Nanobody mutations against COA1 from Bugula neritina

The site on COA1 from Bugula neritina posed a problem of mixed chemistry. It offered aromatic and aliphatic side chains on helices and strands, charged groups among them, and a C-terminal tail ending in two acidic residues.

The target sequence was: MYQSFKKLIAANAVWKFCAAGALVPLSAALYNEKVQVDLKKQPYYMDSMKLISGYPVLEEYLGKSYSIKRISRGASSNTRIGKEFASLDIPVQGPKDRGVIHIQASRHLNGWVVDQMDIKLRNAQKEWTFYRNQKLGDE

The starting nanobody sequence was: EVQLVESGGGLVQPGGSLRLSCVGSGRSLSYLQMGWYRQAPGQEPEFLARIYPNGGTEYADSVKGRFTISRDLAKSTVYLQMDYLKPEDTAVYYCNAEDPLYGSEAWGQGTQVTVSS

The two are predicted to dock like this:
């Protein structure tokens, strides 16, 4: 009787440790998802996605139906969010190639402005600027 | 392959103006990063101005406010408007195009600009 009771308590304790262990990774996953959602609500992210959709040449680099991935946030990424400046690393992948779009934005009195967007393809030696927020030279 | 032909160079007095043209062929200029460089004899090439695929522009500090890069996509032409020219602006001016998709680079033949009284 006593040994069976100890086994029951021990099994219950193991279950509680396993459940607590699963709750810690789940809490981290939910937090990381919240950060993604919050970043994707920022004006500089939303404006960048609109600008990217208006630049059809990316299909020539990446192929048709390329996908825009989660914002990179590791120590190895260049994603930095500050009060007056923001940079984002956004992986992209398509049938032809993959790469990272680098977005730079700055805060002004009237809100955030996307300053520049570059793309670095996986096998390219250089980043290529495809958007620069300066006086347009189109006539 | 993109091919570039410059024109519009010549002799001008100090304080004068010139407009250089660079006609491109083989690819729409809206896919290209294009720019102007110059080289005087015995000197390294100098970046002057660039126009990006979206039409955004960039200038070297040495020419900011005096030179203006522009383009006409319908004519496949990039321009360099040069105002308040100085003798120090005397050089061969080159048009350049970079195609980020293919990693290729094209140069024009150059056009001579001479600023002298």
């Amino acid at each position: 009787m006593y040994q069976s009771f100890k086994k029951l308590i021990a099994a219950n304790a193991v279950w509680k440790f396993c459940a607590a262990g699963a709750l810690v990774p789940l809490s981290a996953a939910l937090y990381n998802e919240k950060v993604q959602v919050d970043l994707k609500k920022q004006p500089y992210y939303m404006d960048s996605m609109k600008l990217i959709s208006g630049y059809p040449v990316l299909e020539e680099y990446l192929g048709k139906s390329y996908s825009i991935k989660r914002i990179s946030r590791g120590a190895s990424s260049n994603t930095r969010i500050g009060k007056e400046f923001a940079s984002l690393d956004i992986p992209v992948q398509g049938p032809k190639d993959r790469g990272v779009i680098h977005i730079q934005a700055s805060r002004h009195l009237n809100g955030w402005v996307v300053d520049q967007m570059d793309i670095k393809l996986r096998n390219a030696q250089k980043e290529w600027t495809f958007y620069r927020n300066q006086k347009l030279g189109d006539e | 392959e993109v091919q570039l032909v410059e024109s519009g160079g010549g002799l001008v007095q100090p304080g004068g103006s010139l407009r250089l043209s660079c006609v491109g062929s083989g690819r729409s200029l809206s896919y290209l990063q294009m720019g102007w460089y110059r080289q005087a004899p015995g000197q390294e090439p100098e970046f002057l101005a660039r126009i990006y695929p979206n039409g955004g522009t960039e200038y070297a500090d040495s020419v900011k406010g005096r030179f203006t890069i522009s383009r006409d996509l319908a004519k496949s032409t990039v321009y360099l408007q040069m105002d308040y020219l100085k003798p120090e602006d005397t050089a061969v001016y080159y048009c350049n195009a970079e195609d980020p998709l293919y990693g290729s680079e094209a140069w024009g033949q150059g056009t001579q600009v001479t600023v002298s009284s």

Nothing was measured in the lab; every structure and every effect came from computation. Residues are numbered sequentially along each chain, not by an antibody scheme.

In the starting model, the binder's CDR1 lay against target Val57 and Glu60, and CDR3 against Glu60, Tyr61 and Trp128. CDR2 followed the target strand from Thr129 to Arg132 and, together with framework residues, held the tail. Each mutant was made from the best design so far, the incumbent, and compared with it.

The first mutant changed glutamine 33 to leucine, threonine 57 to glutamate, proline 100 to tryptophan and glycine 103 to tryptophan, and was predicted to bind far more weakly than the starting design. Binder Thr57 in CDR2 had hydrogen bonded to the backbone of target Lys135, and Pro100 in CDR3 had rested against target Tyr61 and Trp128. The other two positions had only grazed the surface. The mutant could not be placed reliably, so crowding by the tryptophans was only one possible cause.

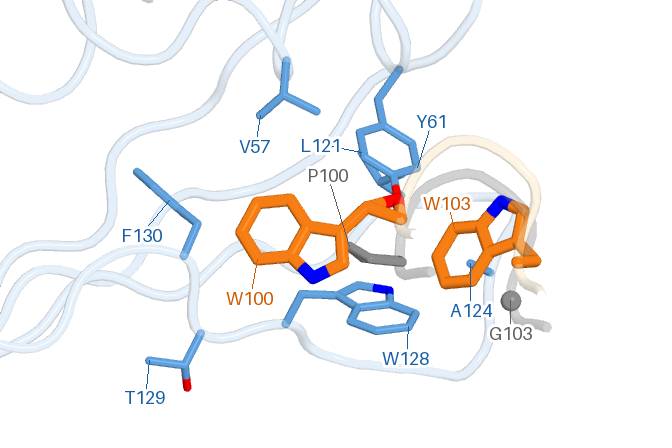
Proline 100 to tryptophan and glycine 103 to tryptophan near target Tyr61, Leu121 and Trp128, with old side chains in gray, new ones in orange and target residues in blue. Here and below, any dashes link polar atoms that lie close in one sampled model; the description keeps to bonds found in a majority of the models.

Next came arginine 27 to glutamine, isoleucine 51 to proline, tyrosine 52 to threonine and aspartate 99 to glutamate. Relative to the incumbent, predicted binding deteriorated sharply. In CDR1, Arg27 had formed a salt bridge with target Glu60. In CDR2, Ile51 had touched target Gly137, and Tyr52 had covered target Thr129 and Arg132. No dependable pose emerged, and the lost charge, the lost ring and the backbone constraint of proline could each have contributed.

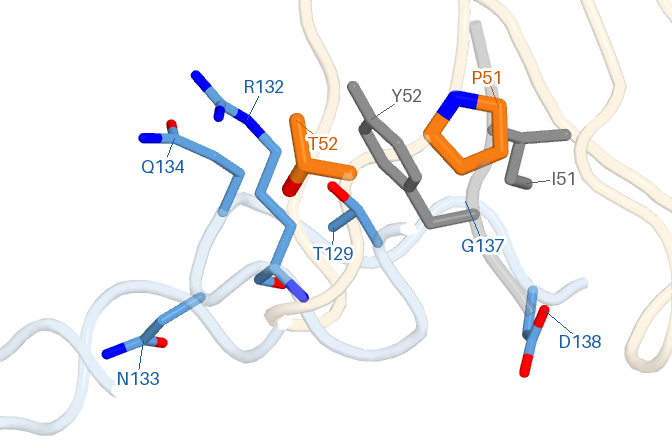
Tyrosine 52 to threonine and isoleucine 51 to proline, overlaid on the incumbent's pose near target Thr129, Arg132 and Gly137.

With aspartate 99 to arginine alone, the modelled complex seemed far more tightly bound. The aspartate in CDR3 had only brushed target Trp128, whereas arginine lay against target Tyr61, probably because its long hydrocarbon stem suited an aromatic ring better than a short carboxylate did. Binder Gln33 gained contact with target Trp128 and a hydrogen bond to the Thr129 backbone, and binder Tyr31 reached target Pro56, although binder Leu101 left Tyr61. This mutant became the incumbent.

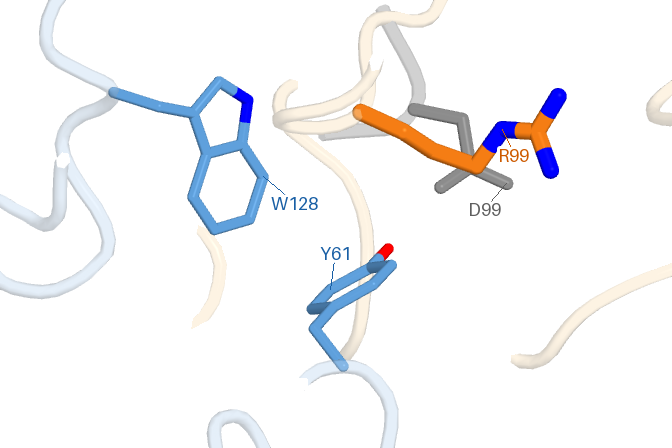
Aspartate 99 to arginine, with target Tyr61 and Trp128.

With threonine 57 to proline in CDR2, the binder was predicted to hold the target much less tightly. In the new incumbent, this threonine had only skimmed target Arg132, Gln134 and Leu136. Proline made a backbone hydrogen bond to Arg132 and sat against target Gln134 and Gly137, but the pose shifted, and binder Gln33 lost its hold on target Trp128 and Thr129. The shift apparently cost more than new contacts, here and in CDR3, could repay.

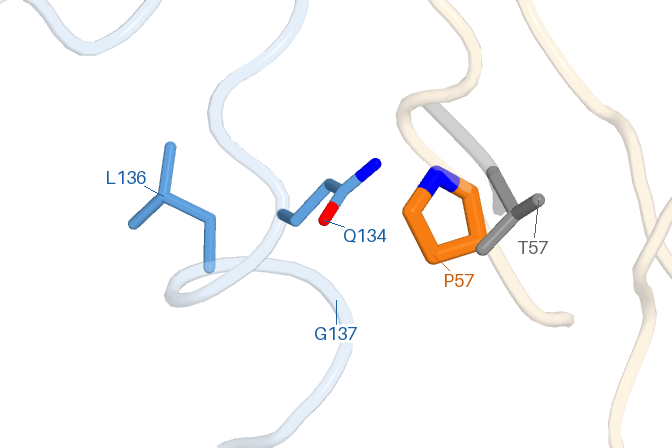
Threonine 57 to proline, with target Gln134, Leu136 and Gly137.

The mutant pairing tyrosine 31 to methionine with tyrosine 59 to serine showed stronger predicted binding than the incumbent. Met31 in CDR1 did what tyrosine had done, lying against target Pro56, Val57 and Glu60 with a backbone hydrogen bond to Tyr61. Position 59 in CDR2 had no lasting contact before or after. The gains appeared at the tail, where contacts seen in the starting design returned: binder Arg19 paired with target Glu139, and the backbones of binder Gly55 and Thr57 bonded to those of target Gly137 and Lys135. Local contacts did not explain this, and both mutations were carried forward.

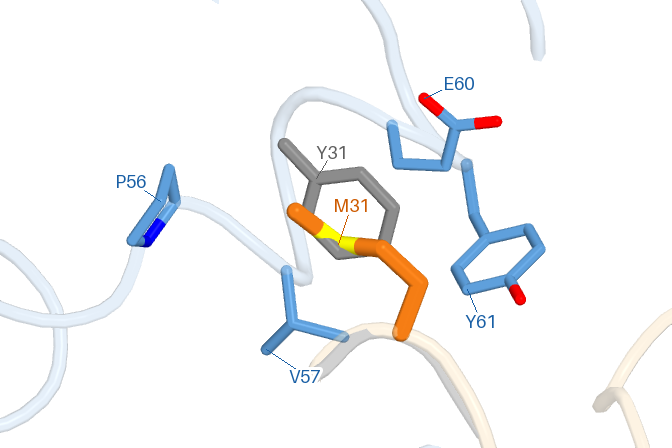
Tyrosine 31 to methionine, with target Pro56, Val57, Glu60 and Tyr61.

For arginine 27 to histidine with asparagine 54 to aspartate, predicted binding fell far below the incumbent's. Binder Asn54 in CDR2 had nestled against target Tyr55 and Tyr131 and hydrogen bonded to the backbones of Phe130 and Arg132. Aspartate has a similar shape but lacks the amide's hydrogen bond donor, and histidine would be a poor substitute in the salt bridge to target Glu60. Either loss could have mattered, but the mutant gave no trustworthy pose to inspect.

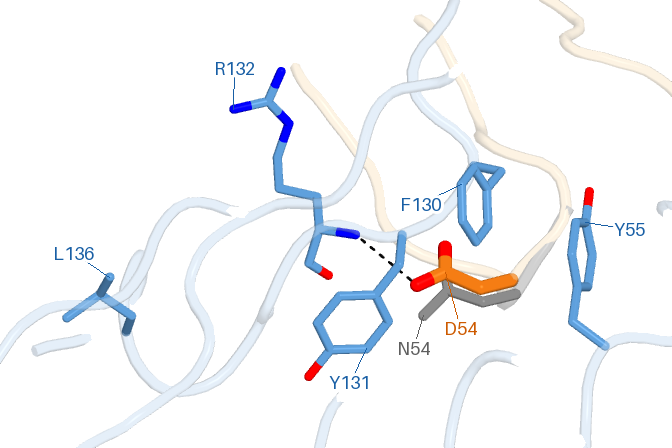
Asparagine 54 to aspartate, with target Tyr55, Phe130, Tyr131 and Arg132.

With methionine 31 to phenylalanine, glutamate 58 to asparagine, arginine 99 to aspartate and serine 104 to threonine, the modelled complex seemed much more loosely bound. Binder Phe31 kept target Val57 and Glu60 but lost Pro56 and the bond to Tyr61. Asn58 in CDR2 settled against target Arg132, while Asp99 and Thr104 in CDR3 made no stable contact. Binder Gln33 lost the contacts it had gained with Arg99, which made the return to aspartate a likely contributor.

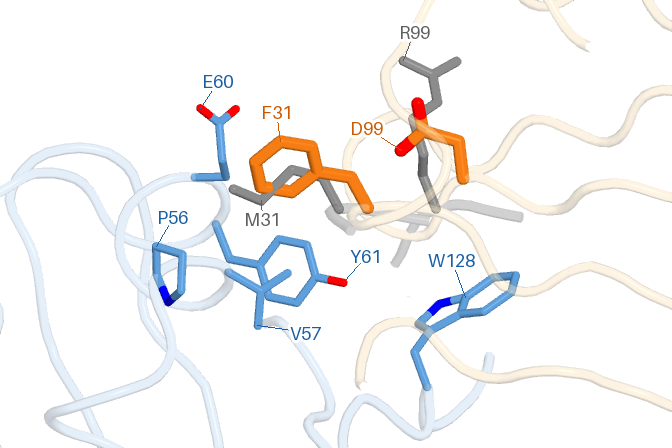
Methionine 31 to phenylalanine and arginine 99 to aspartate, with target Pro56, Val57, Glu60, Tyr61 and Trp128.

With arginine 99 to valine, the binder was predicted to hold the target about as tightly as before. Valine leaned on target Tyr61 as arginine had, suggesting that nonpolar contact mattered here and that neither length nor positive charge was required. The incumbent kept its arginine.

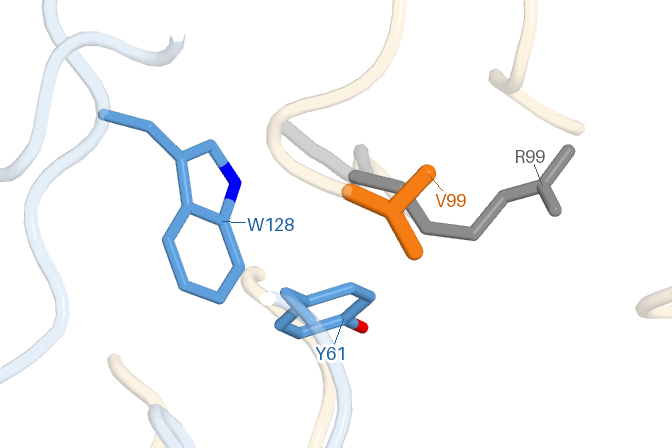
Arginine 99 to valine, with target Tyr61 and Trp128.

The mutant combining methionine 31 to aspartate, tyrosine 52 to phenylalanine, glutamate 58 to asparagine and arginine 99 to aspartate was expected to bind far more weakly. Its placement was uncertain. Judging from the incumbent, it would have set carboxylates against target Pro56, Val57 and Tyr61 and near the like charge of Glu60, a plausible penalty. The effects of the two CDR2 mutations could not be separated out.

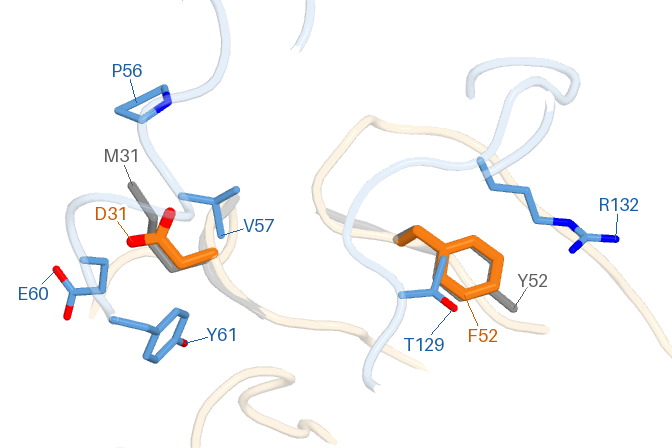
Methionine 31 to aspartate and tyrosine 52 to phenylalanine, overlaid on the incumbent's pose near target Val57, Glu60, Thr129 and Arg132.

After arginine 27 to glycine, tyrosine 52 to isoleucine, proline 53 to valine and leucine 101 to lysine, computed binding deteriorated greatly. Binder Pro53 had fitted against target Val57, Trp128 and Phe130, and binder Leu101 by now touched target Tyr61 and Leu121, a nonpolar setting that probably suited lysine poorly. With all three CDRs altered and no reliable pose, no single mutation could be blamed.

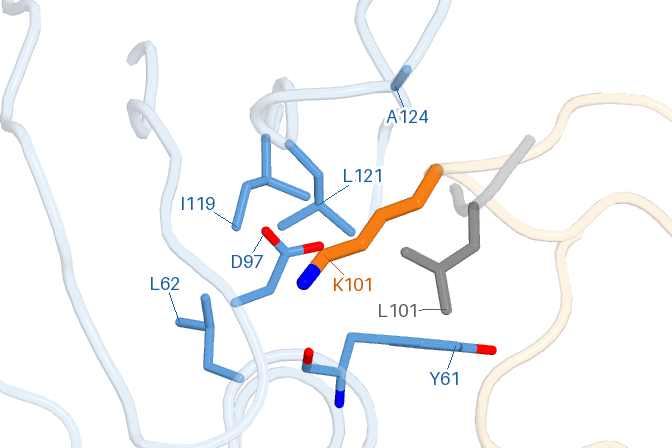
Leucine 101 to lysine, overlaid on the incumbent's pose near target Tyr61, Asp97 and Leu121.

With asparagine 54 to leucine and leucine 101 to tyrosine, the complex was predicted to be far more loosely bound. No convincing arrangement was found. Leucine in CDR2 could not have supplied asparagine's side-chain hydrogen bond to the backbone of target Arg132, and tyrosine in CDR3 may have been too bulky beside target Tyr61 and Leu121.

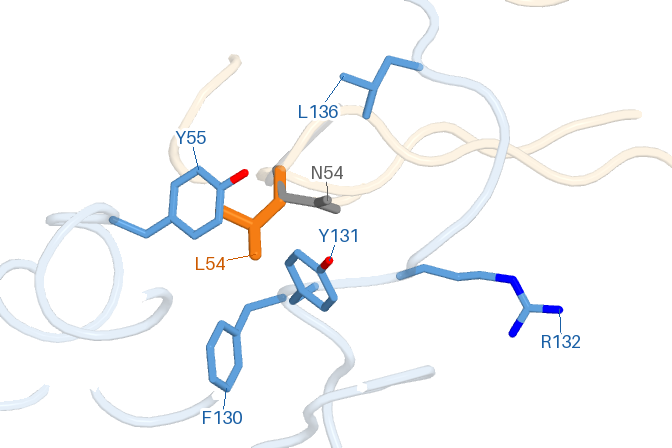
Asparagine 54 to leucine, with target Tyr55, Phe130, Tyr131 and Arg132.

With glutamate 58 to aspartate and leucine 101 to glycine, the modelled binder appeared to grip the target much less tightly. Binder Asp58 turned a faint contact with target Arg132 into a salt bridge. Binder Gly101 gave up leucine's packing against target Tyr61 and Leu121 for a backbone hydrogen bond to Lys126. Meanwhile, binder Arg27 and Met31 both lost target Glu60. The new polar contacts seemingly did not make up for the missing nonpolar side chain and the loosened CDR1.

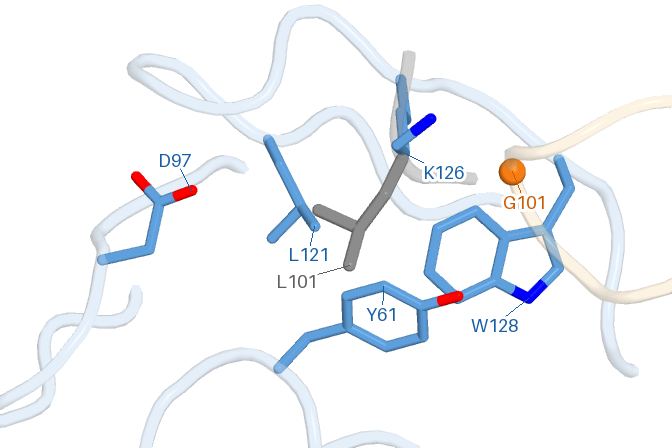
Leucine 101 to glycine, with target Tyr61, Leu121 and Lys126.

The mutant carrying leucine 32 to arginine and tyrosine 52 to threonine showed far weaker predicted binding. Leu32 in CDR1 had made only glancing contact with target Tyr61 and Trp128, and a long, charged replacement may have disturbed the loop. Threonine also removed the ring that had covered target Thr129 and Arg132. The pose was too uncertain to distinguish these explanations.

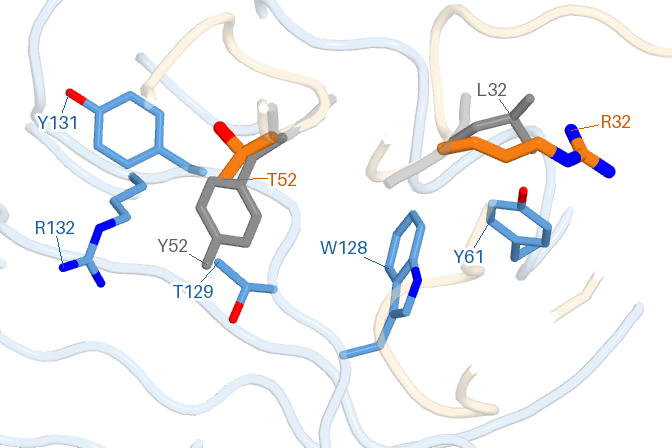
Tyrosine 52 to threonine and leucine 32 to arginine, overlaid on the incumbent's pose near target Tyr61, Trp128, Thr129 and Arg132.

For methionine 31 to tyrosine with glycine 55 to aspartate, predicted binding dropped steeply. Binder Tyr31 reproduced methionine's contacts, but Asp55 in CDR2 lost the backbone bond to target Gly137, and binder Arg19, Ile51 and Thr57 also lost contacts with the tail. Repulsion from target Asp138 and Glu139 was a reasonable explanation. However, the tail had also been loose in an earlier incumbent bearing Tyr31, so aspartate may not have acted alone.

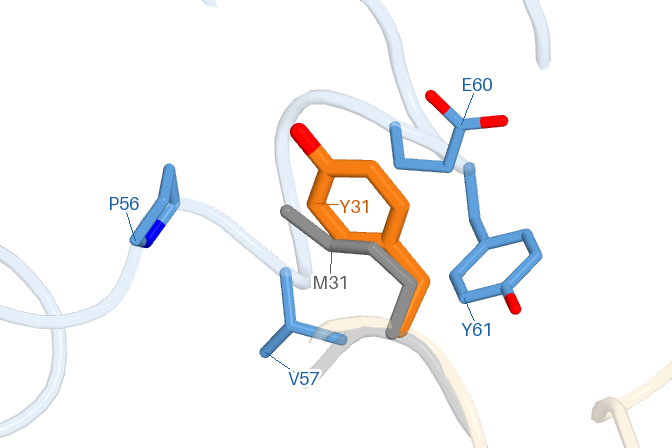
Methionine 31 to tyrosine, with target Pro56, Val57, Glu60 and Tyr61.

With arginine 99 to asparagine, the computed complex seemed much more loosely bound. Asparagine left target Tyr61 and scarcely reached Trp128, and the hydrogen bonds from binder Gln33 to target Thr129 and from binder Glu98 to target Trp128 disappeared. Since neutral asparagine behaved much like aspartate, removing the negative charge was apparently not enough. What arginine and valine shared was hydrocarbon surface to lay against the ring.

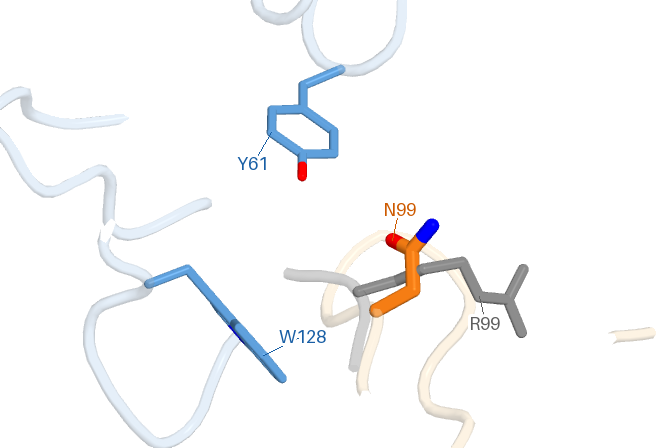
Arginine 99 to asparagine, with target Tyr61 and Trp128.

With tyrosine 52 to phenylalanine, glycine 55 to alanine, arginine 99 to valine and tyrosine 102 to arginine, the binder was predicted to hold the target more tightly. Binder Phe52 still covered target Thr129 and Arg132 without the hydroxyl, Val99 kept target Tyr61, and position 102 in CDR3 remained without a steady partner. Binder Ala55 preserved the backbone bond to target Gly137 and added contact with Leu136 and Asp138. Its methyl group was thus a plausible source of the gain, though it was never tested alone. All four mutations were kept.

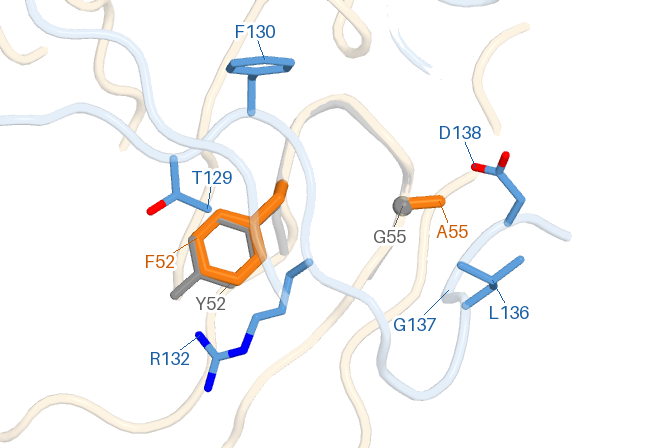
Glycine 55 to alanine and tyrosine 52 to phenylalanine, with target Thr129, Arg132, Leu136, Gly137 and Asp138.

That mutant was the best design overall, with a confidently modelled interface and far stronger predicted binding than the start. It differed from the starting nanobody by Met31, Phe52, Ala55, Ser59, Val99 and Arg102.

Its sequence was: EVQLVESGGGLVQPGGSLRLSCVGSGRSLSMLQMGWYRQAPGQEPEFLARIFPNAGTESADSVKGRFTISRDLAKSTVYLQMDYLKPEDTAVYYCNAEVPLRGSEAWGQGTQVTVSS

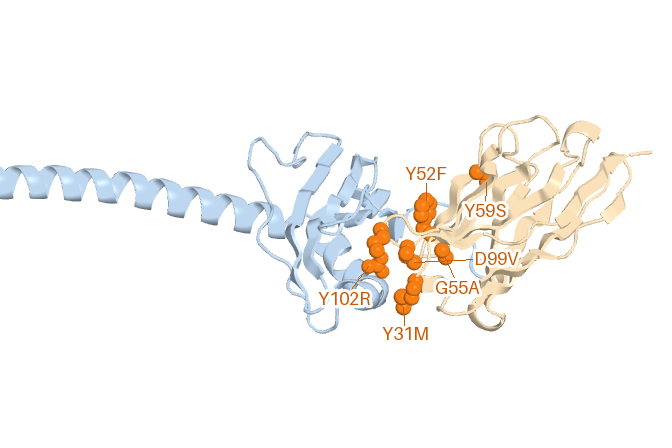
The whole final complex, with the target in pale blue, the binder in pale orange and side chains that differ from the start as orange spheres.

The predictions favored a binder that engaged the target's helical surface, strand and tail together. The clearest preference was at binder position 99, for a side chain able to pack against target Tyr61, such as valine or arginine. Around it, the best design used nonpolar Pro100 and Leu101 on the target patch of Tyr61, Leu121 and Trp128, Met31 against target Pro56 and Val57, and positively charged Arg27 opposite target Glu60. Along the strand, the favored binders kept an aromatic ring at 52, proline at 53, and amides at 33 and 54 to bond with the target backbone. At the tail, they had a small, uncharged residue at 55, threonine at 57, and framework Arg19 and Arg71 facing target Glu139 and Asp138.

The predictions disfavored aspartate or asparagine at binder position 99 and proline at 57, each shown by a single mutation. On the weaker evidence of combined mutations, they also argued against acidic residues at 31 or 55, loss of the ring at 52, and replacement of Arg27, Asn54 or Leu101.